# Tuning a nanobody against DsrE

The target is the sulfur reduction protein DsrE, or possibly one domain of it. Its binding site combines a helical surface, rich in arginines and aromatic rings, with neighbouring loops. The binder is a 125-residue nanobody, numbered sequentially along its chain rather than by an antibody scheme.

Target sequence: MKHLILLNDPPYGTERSFNGLRLAYALAKSDPESEITVFLMADAVLCAKTGQKTPEGFYNIERMLHRVFTVKGRVLMCGSGMDARGLTEAEVIEGASRSTMDKLAEATLAADKMLVF

Starting nanobody: QVQLVESGGGSVQAGGSLRLSCAASGQFSDDFSMGWFRQAPGKEREGVAALWKFDDETYYADSVKGRFTVSLDNAKNTVYLQMNSLKPEDTALYYCAALDGFVPNFFAESNYAYWGQGTQVTVSA

All the structures and binding effects here are computed, and none has been measured. Each round mutates the parent sequence, meaning the best design so far, and is judged against it.

## CDR3 and CDR2 across the site

What does G101D+N111D do at two CDR3 positions that make no steady contact with DsrE? The design ranks about the same, so the parent sequence stays. The pose shifts: D101 grazes the target's R67, and the binder's D31 trades its salt bridge with R22 for one with R67. D111 finds no lasting partner.

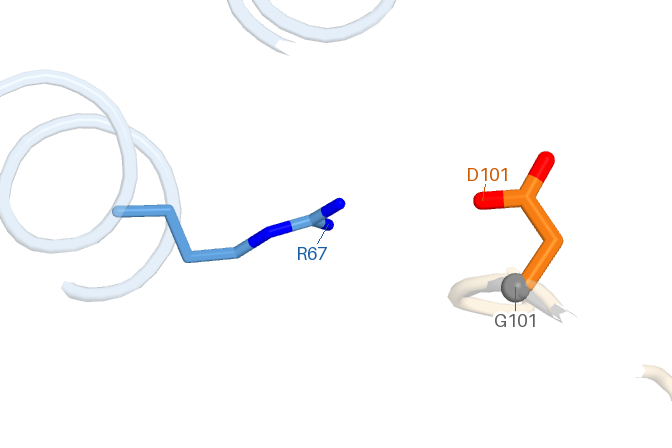
G101D near the target's R67, with the old binder laid onto the new pose; in close-ups the old side chain is gray, the new one orange and target residues blue. In every panel, a dashed line is a polar contact in that particular model; the text goes by what most predictions agree on, which may be fewer bonds.

How does E57D+F102Y fare, when the binder's E57 forms salt bridges with R63 and R67, and F102 rests on the target's F18, R22 and Y59? It is less likely to bind, by the model, and no reliable pose emerges. The shorter acid may fall short of the arginines, or the added hydroxyl may fit poorly.

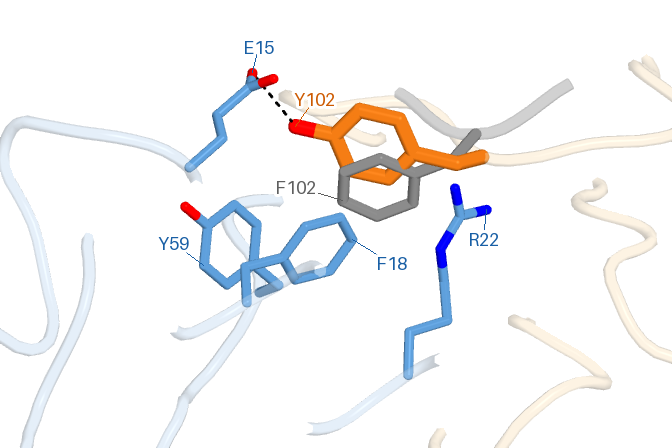
F102Y beside the target's E15, F18, R22 and Y59.

Next is D55K+N105L: what happens when D55, paired with the target's R67, reverses its charge and N105, lying against the target's F58, turns hydrophobic? The variant ranks worse, and its placement is uncertain. Lysine beside an arginine could be repelled, though the leucine may also contribute.

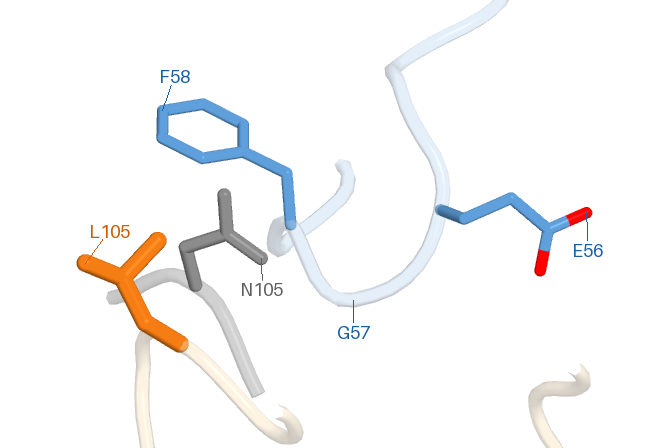
N105L with the target's E56, G57 and F58.

What about P104Y+N105V? The binder's P104 touches the target's E15 and Y59, with a backbone hydrogen bond to the latter, while N105 meets F58. The result is inferior by the score. With no dependable pose to inspect, one guess is that a bulky ring beside a branched valine distorts CDR3.

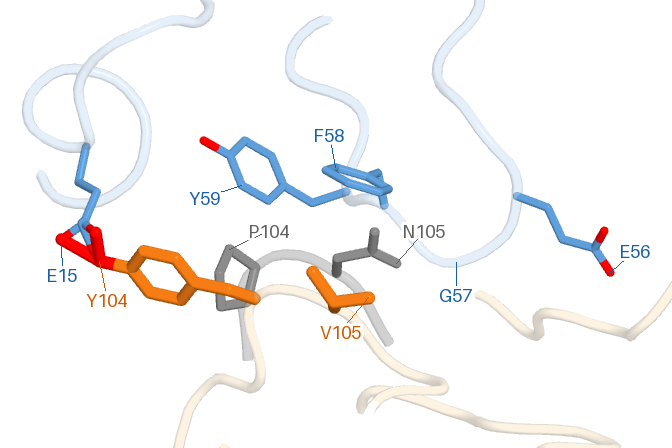
P104Y+N105V near the target's E15, F58 and Y59.

## Position 55 and the helical surface

D55Y+F106K changes the acid paired with R67 and a phenylalanine that lies on the target's G57, bonded backbone to backbone. How does it compare? It ranks better and becomes the parent sequence. Y55 spreads over the target's R22, Y25, M64 and R67, while K106 keeps the G57 contacts. The binder's Y59 and Y60 also engage the target's E56, and the binder's D62 leaves that like charge. The tyrosine's broad packing is a plausible cause, although neither mutation is tested alone.

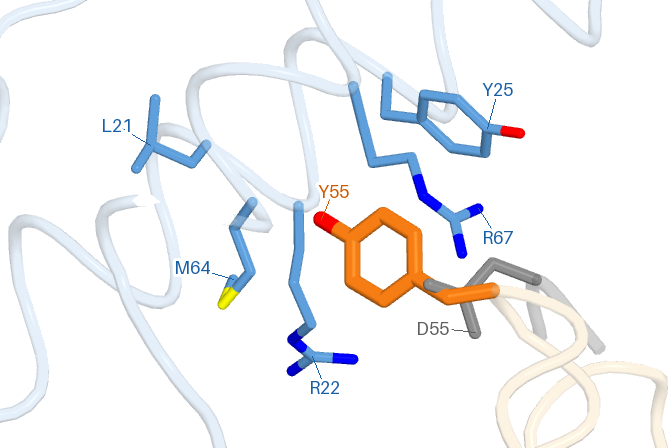
D55Y among the target's L21, R22, Y25, M64 and R67.

Where does Y55D+G101D lead, exchanging that ring on the helices for the original acid and charging the contact-free G101? The design is far less likely to bind, by the model, and has no convincing pose. G101D was part of a neutral round earlier, so suspicion falls on losing the tyrosine.

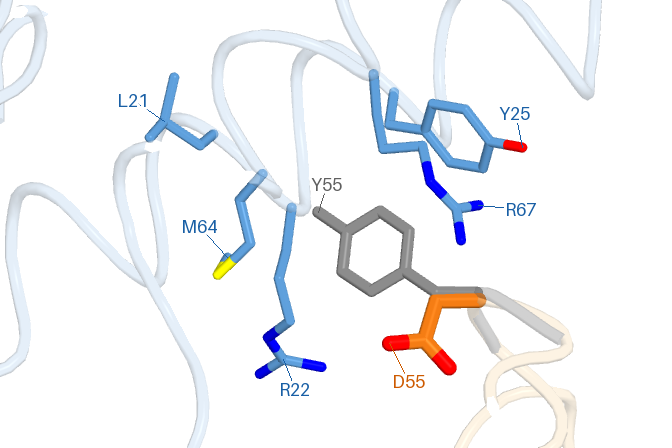
Y55D near the target's R22, Y25, M64 and R67, with the variant laid onto the earlier design's pose.

And Y55D+F102I, which pairs the same reversion with a change to the ring touching the target's F18 and Y59? This too ranks far worse, with no settled placement. The mutation it shares with the previous round again points to Y55.

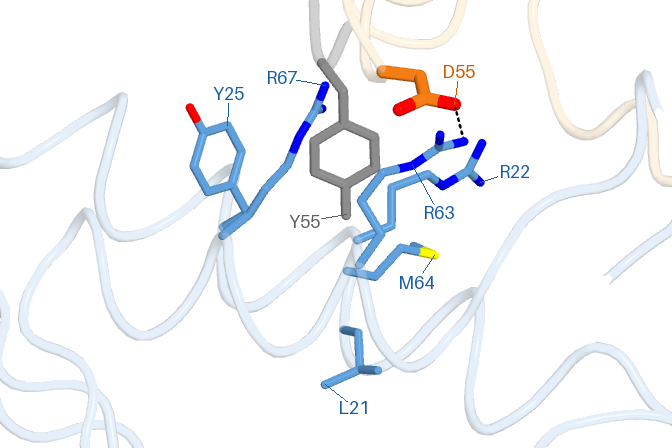
Y55D beside the target's R22, Y25, R63, M64 and R67.

How do two arginines, Y55R+K106R, compare with the tyrosine on the helices and the lysine on G57? They are far inferior by the score, and the model cannot place the binder with confidence. R55 would bring positive charge to the target's R22 and R67, a likely mismatch.

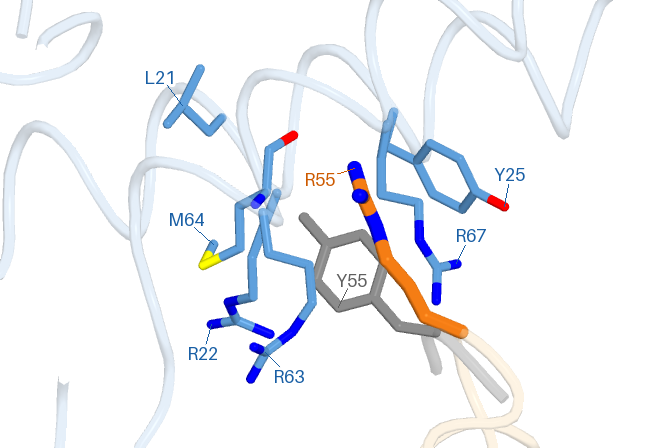
Y55R near the target's R22, R63 and R67, with the variant laid onto the earlier design's pose.

## Around the target's F18, R22 and R67

What does G101D+F102I do with Y55 in place? G101 has no steady partner, and F102 sits on the target's F18 and Y59. The pair is more likely to bind, by the model, and is carried forward. In a shifted pose, D101 forms a salt bridge with R22, and I102 nestles against F18, R22 and M64. The binder's D30 and D31 pair with K29 and R67, while W52 moves onto R67. Matching acids to this basic surface probably helps. Both mutations appeared earlier in designs that were not kept, a reminder that context matters.

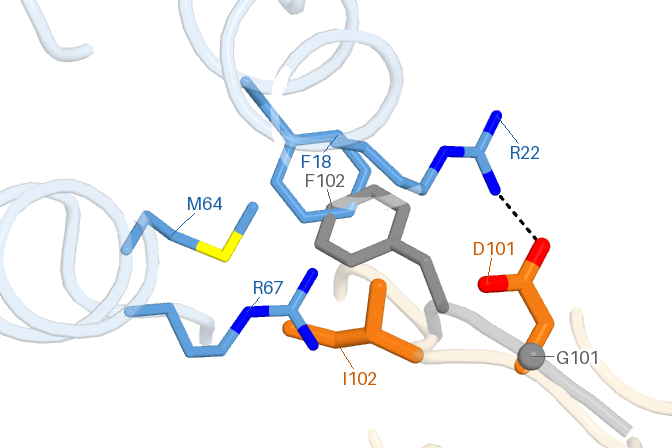
G101D+F102I with the target's F18, R22, M64 and R67, the old binder laid onto the new pose.

F54S+P104I alters a ring lying across the target's Y25, R67 and T70, and a proline against its E15, F18 and Y59. What follows? The design ranks worse. The pose moves, S54 only brushes Y25 and K29, and the binder's D31 and W52 leave R67. I104 adds a contact with F58 but lacks the backbone bond to the target's Y59. Either the lost ring or the lost bond could be responsible.

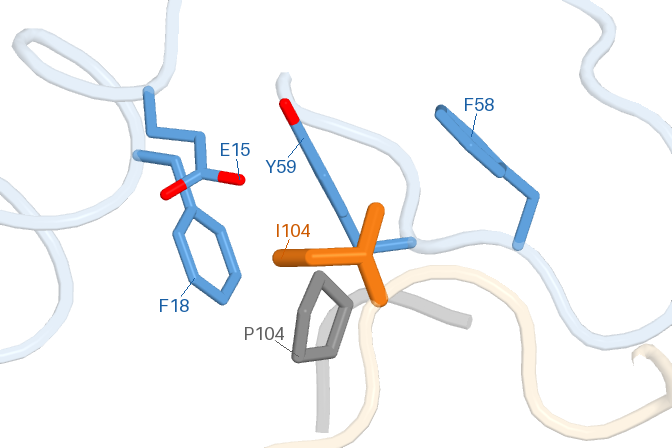
P104I beside the target's E15, F18, F58 and Y59.

What comes of Y55G+E57L, given that the binder's Y55 now packs against R63 and R67 and hydrogen-bonds to their backbone, while E57 pairs with R63? It is inferior by the score. G55 makes no steady contact, and L57 still touches R63 but cannot form a salt bridge. Losing both packing and charge pairing probably explains the drop.

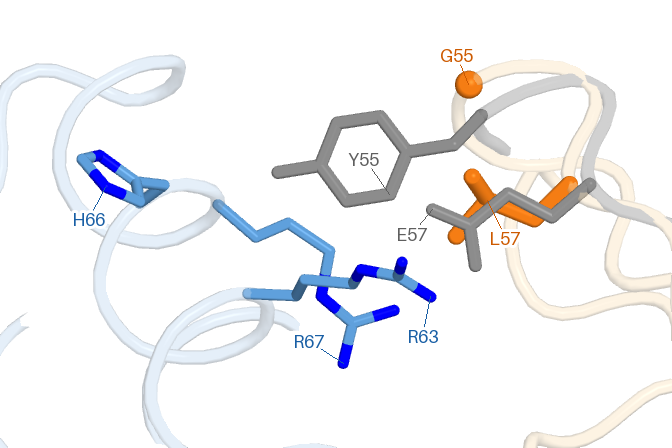
Y55G+E57L near the target's R63, H66 and R67.

How does I102F+V103T perform, where I102 meets the target's F18, R22 and M64, and V103 skims its F18 and Y59? It ranks far worse. F102 keeps those partners and adds the target's Y59, but T103 drifts free and the binder's P104 loses E15. Such modest contact changes do not explain so large a fall.

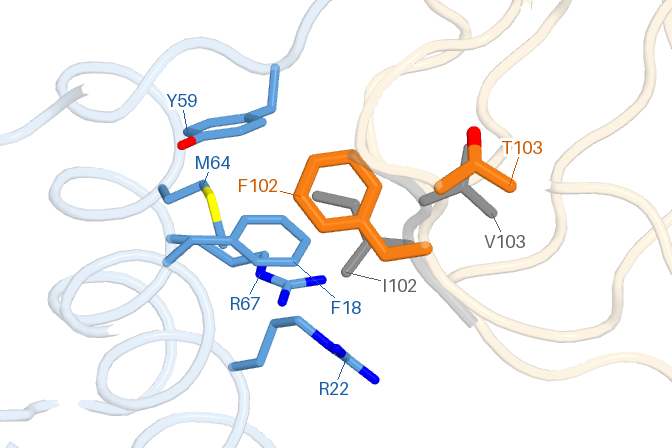
I102F+V103T with the target's F18, R22, Y59 and M64.

What if V103I+P104M enlarges both the lightly touching valine and the proline on the target's E15, F18 and Y59? The ranking hardly moves, and the parent sequence stands. I103 just reaches the target's Y59, and M104 reproduces the proline's contacts, backbone bond included. Proline itself appears dispensable.

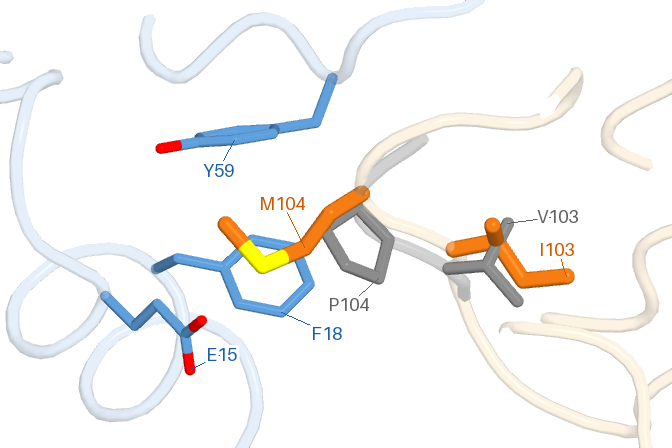
V103I+P104M beside the target's E15, F18 and Y59.

## CDR1 and the target's E56–Y59 loop

D30N+D31N swaps acids for amides: D30 bonds to the target's Y25 and K29, and D31 pairs with R67. What is the effect? The variant is far less likely to bind, by the model. Neither asparagine holds a steady contact. Since shape barely changes, negative charge at one or both positions seems to matter.

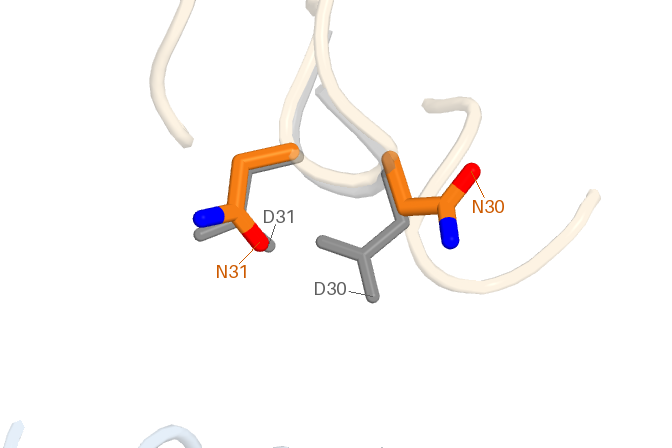
D30N+D31N, with the old binder laid onto the new pose and no target residue close enough to draw.

What does Y59F+K106F bring, when the binder's Y59 lies on the target's E56 and G57, and K106 holds G57 through packing and a backbone bond? It is superior by the score and becomes the parent sequence. Both phenylalanines keep their predecessors' contacts, and D30 loses its salt bridge with K29, so the contacts offer no clear reason for the gain.

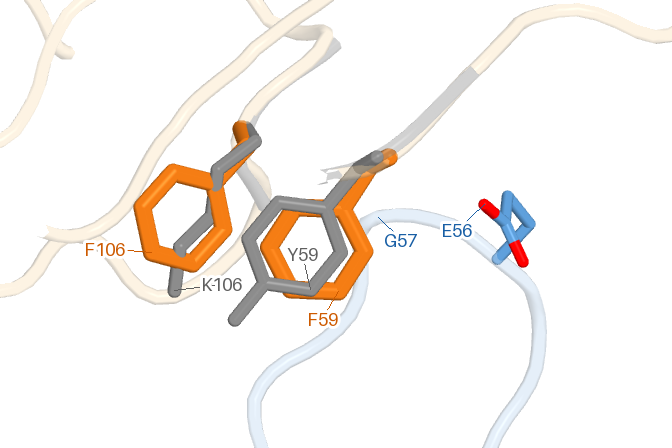
Y59F+K106F against the target's E56 and G57.

How about P104I+F106N, at the residues whose backbones bond to the target's Y59 and G57? This design ranks far worse. Both bonds survive, I104 reaches F58, and N106 gains a hydrogen bond to G57. Elsewhere, however, the binder's D31, W52 and F54 let go of R67, though Y55 now packs against it. Changes in CDR3 may be loosening the hold on the helices.

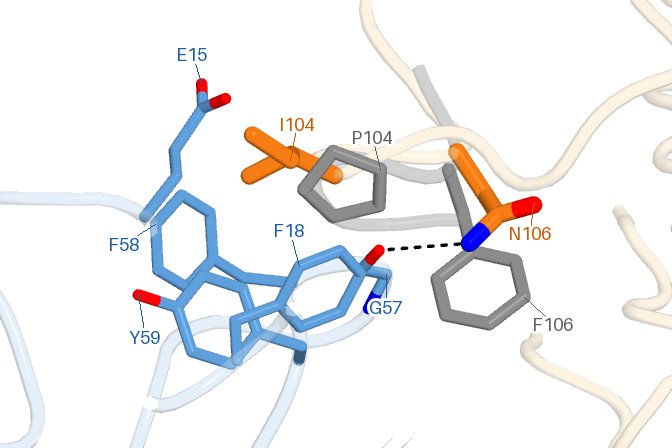
P104I+F106N with the target's E15, F18, G57, F58 and Y59.

What happens with D31Q+F54H, which replaces the acid paired with R67 and the ring spanning the target's Y25, R67 and T70? The variant is inferior by the score. Q31 hydrogen-bonds to Y25 and R67, and D30 regains K29, but H54 retains only R67. The new bonds apparently do not make up for the lost charge and aromatic packing.

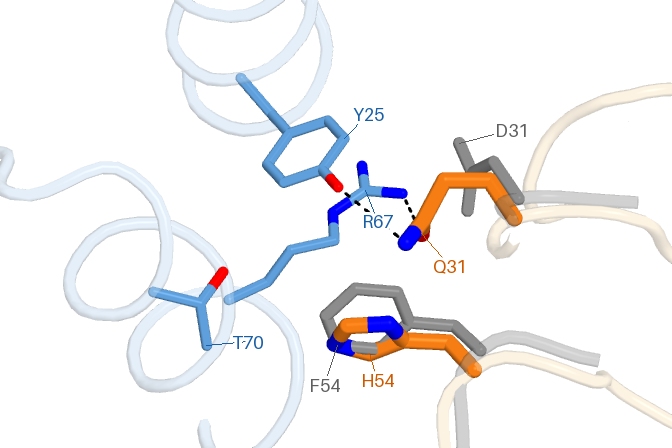
D31Q+F54H near the target's Y25, R67 and T70.

## What DsrE wants from a binder

The best design comes from the Y59F+K106F round. It carries D55Y+Y59F+G101D+F102I, with position 106 back at its original phenylalanine. It ranks far better than the start, and its predicted interface is moderately confident.

Final nanobody: QVQLVESGGGSVQAGGSLRLSCAASGQFSDDFSMGWFRQAPGKEREGVAALWKFYDETFYADSVKGRFTVSLDNAKNTVYLQMNSLKPEDTALYYCAALDDIVPNFFAESNYAYWGQGTQVTVSA

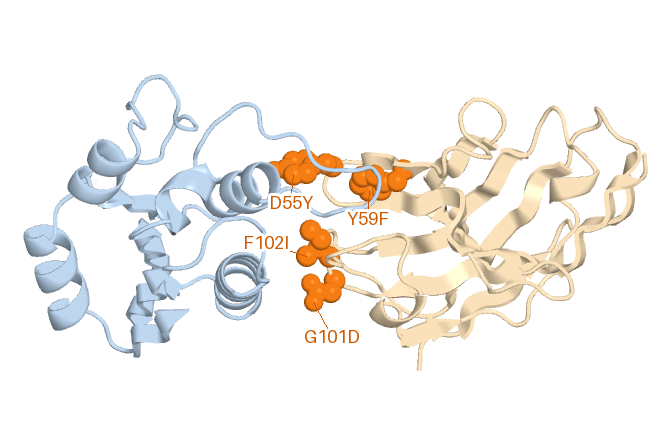
The final complex, with the target pale blue, the binder pale orange and side chains that differ from the start as orange spheres.

On the helices, the predictions favor acids facing arginines: the binder's D31 with R67, E57 with R63, and D101 with R22. They also favor aromatic packing, with W52 on R67, F54 across Y25, R67 and T70, and Y55 on R63. Alongside D101, they prefer isoleucine at 102, against the target's F18, R22 and M64.

On the target's loop, the favored design bonds backbone to backbone, from the binder's 104 to Y59 and from 106 to G57. Proline or methionine serves at 104. The binder's F59, F106 and F107 cover G57, N105 rests on F58, and framework residues Y60 and K65 hold E56.

Because mutations came in pairs, individual blame is tentative. Still, the predictions argue against neutralizing the CDR1 acids, putting a charged residue or glycine at 55, making 54 small or polar, and placing isoleucine or tyrosine at 104.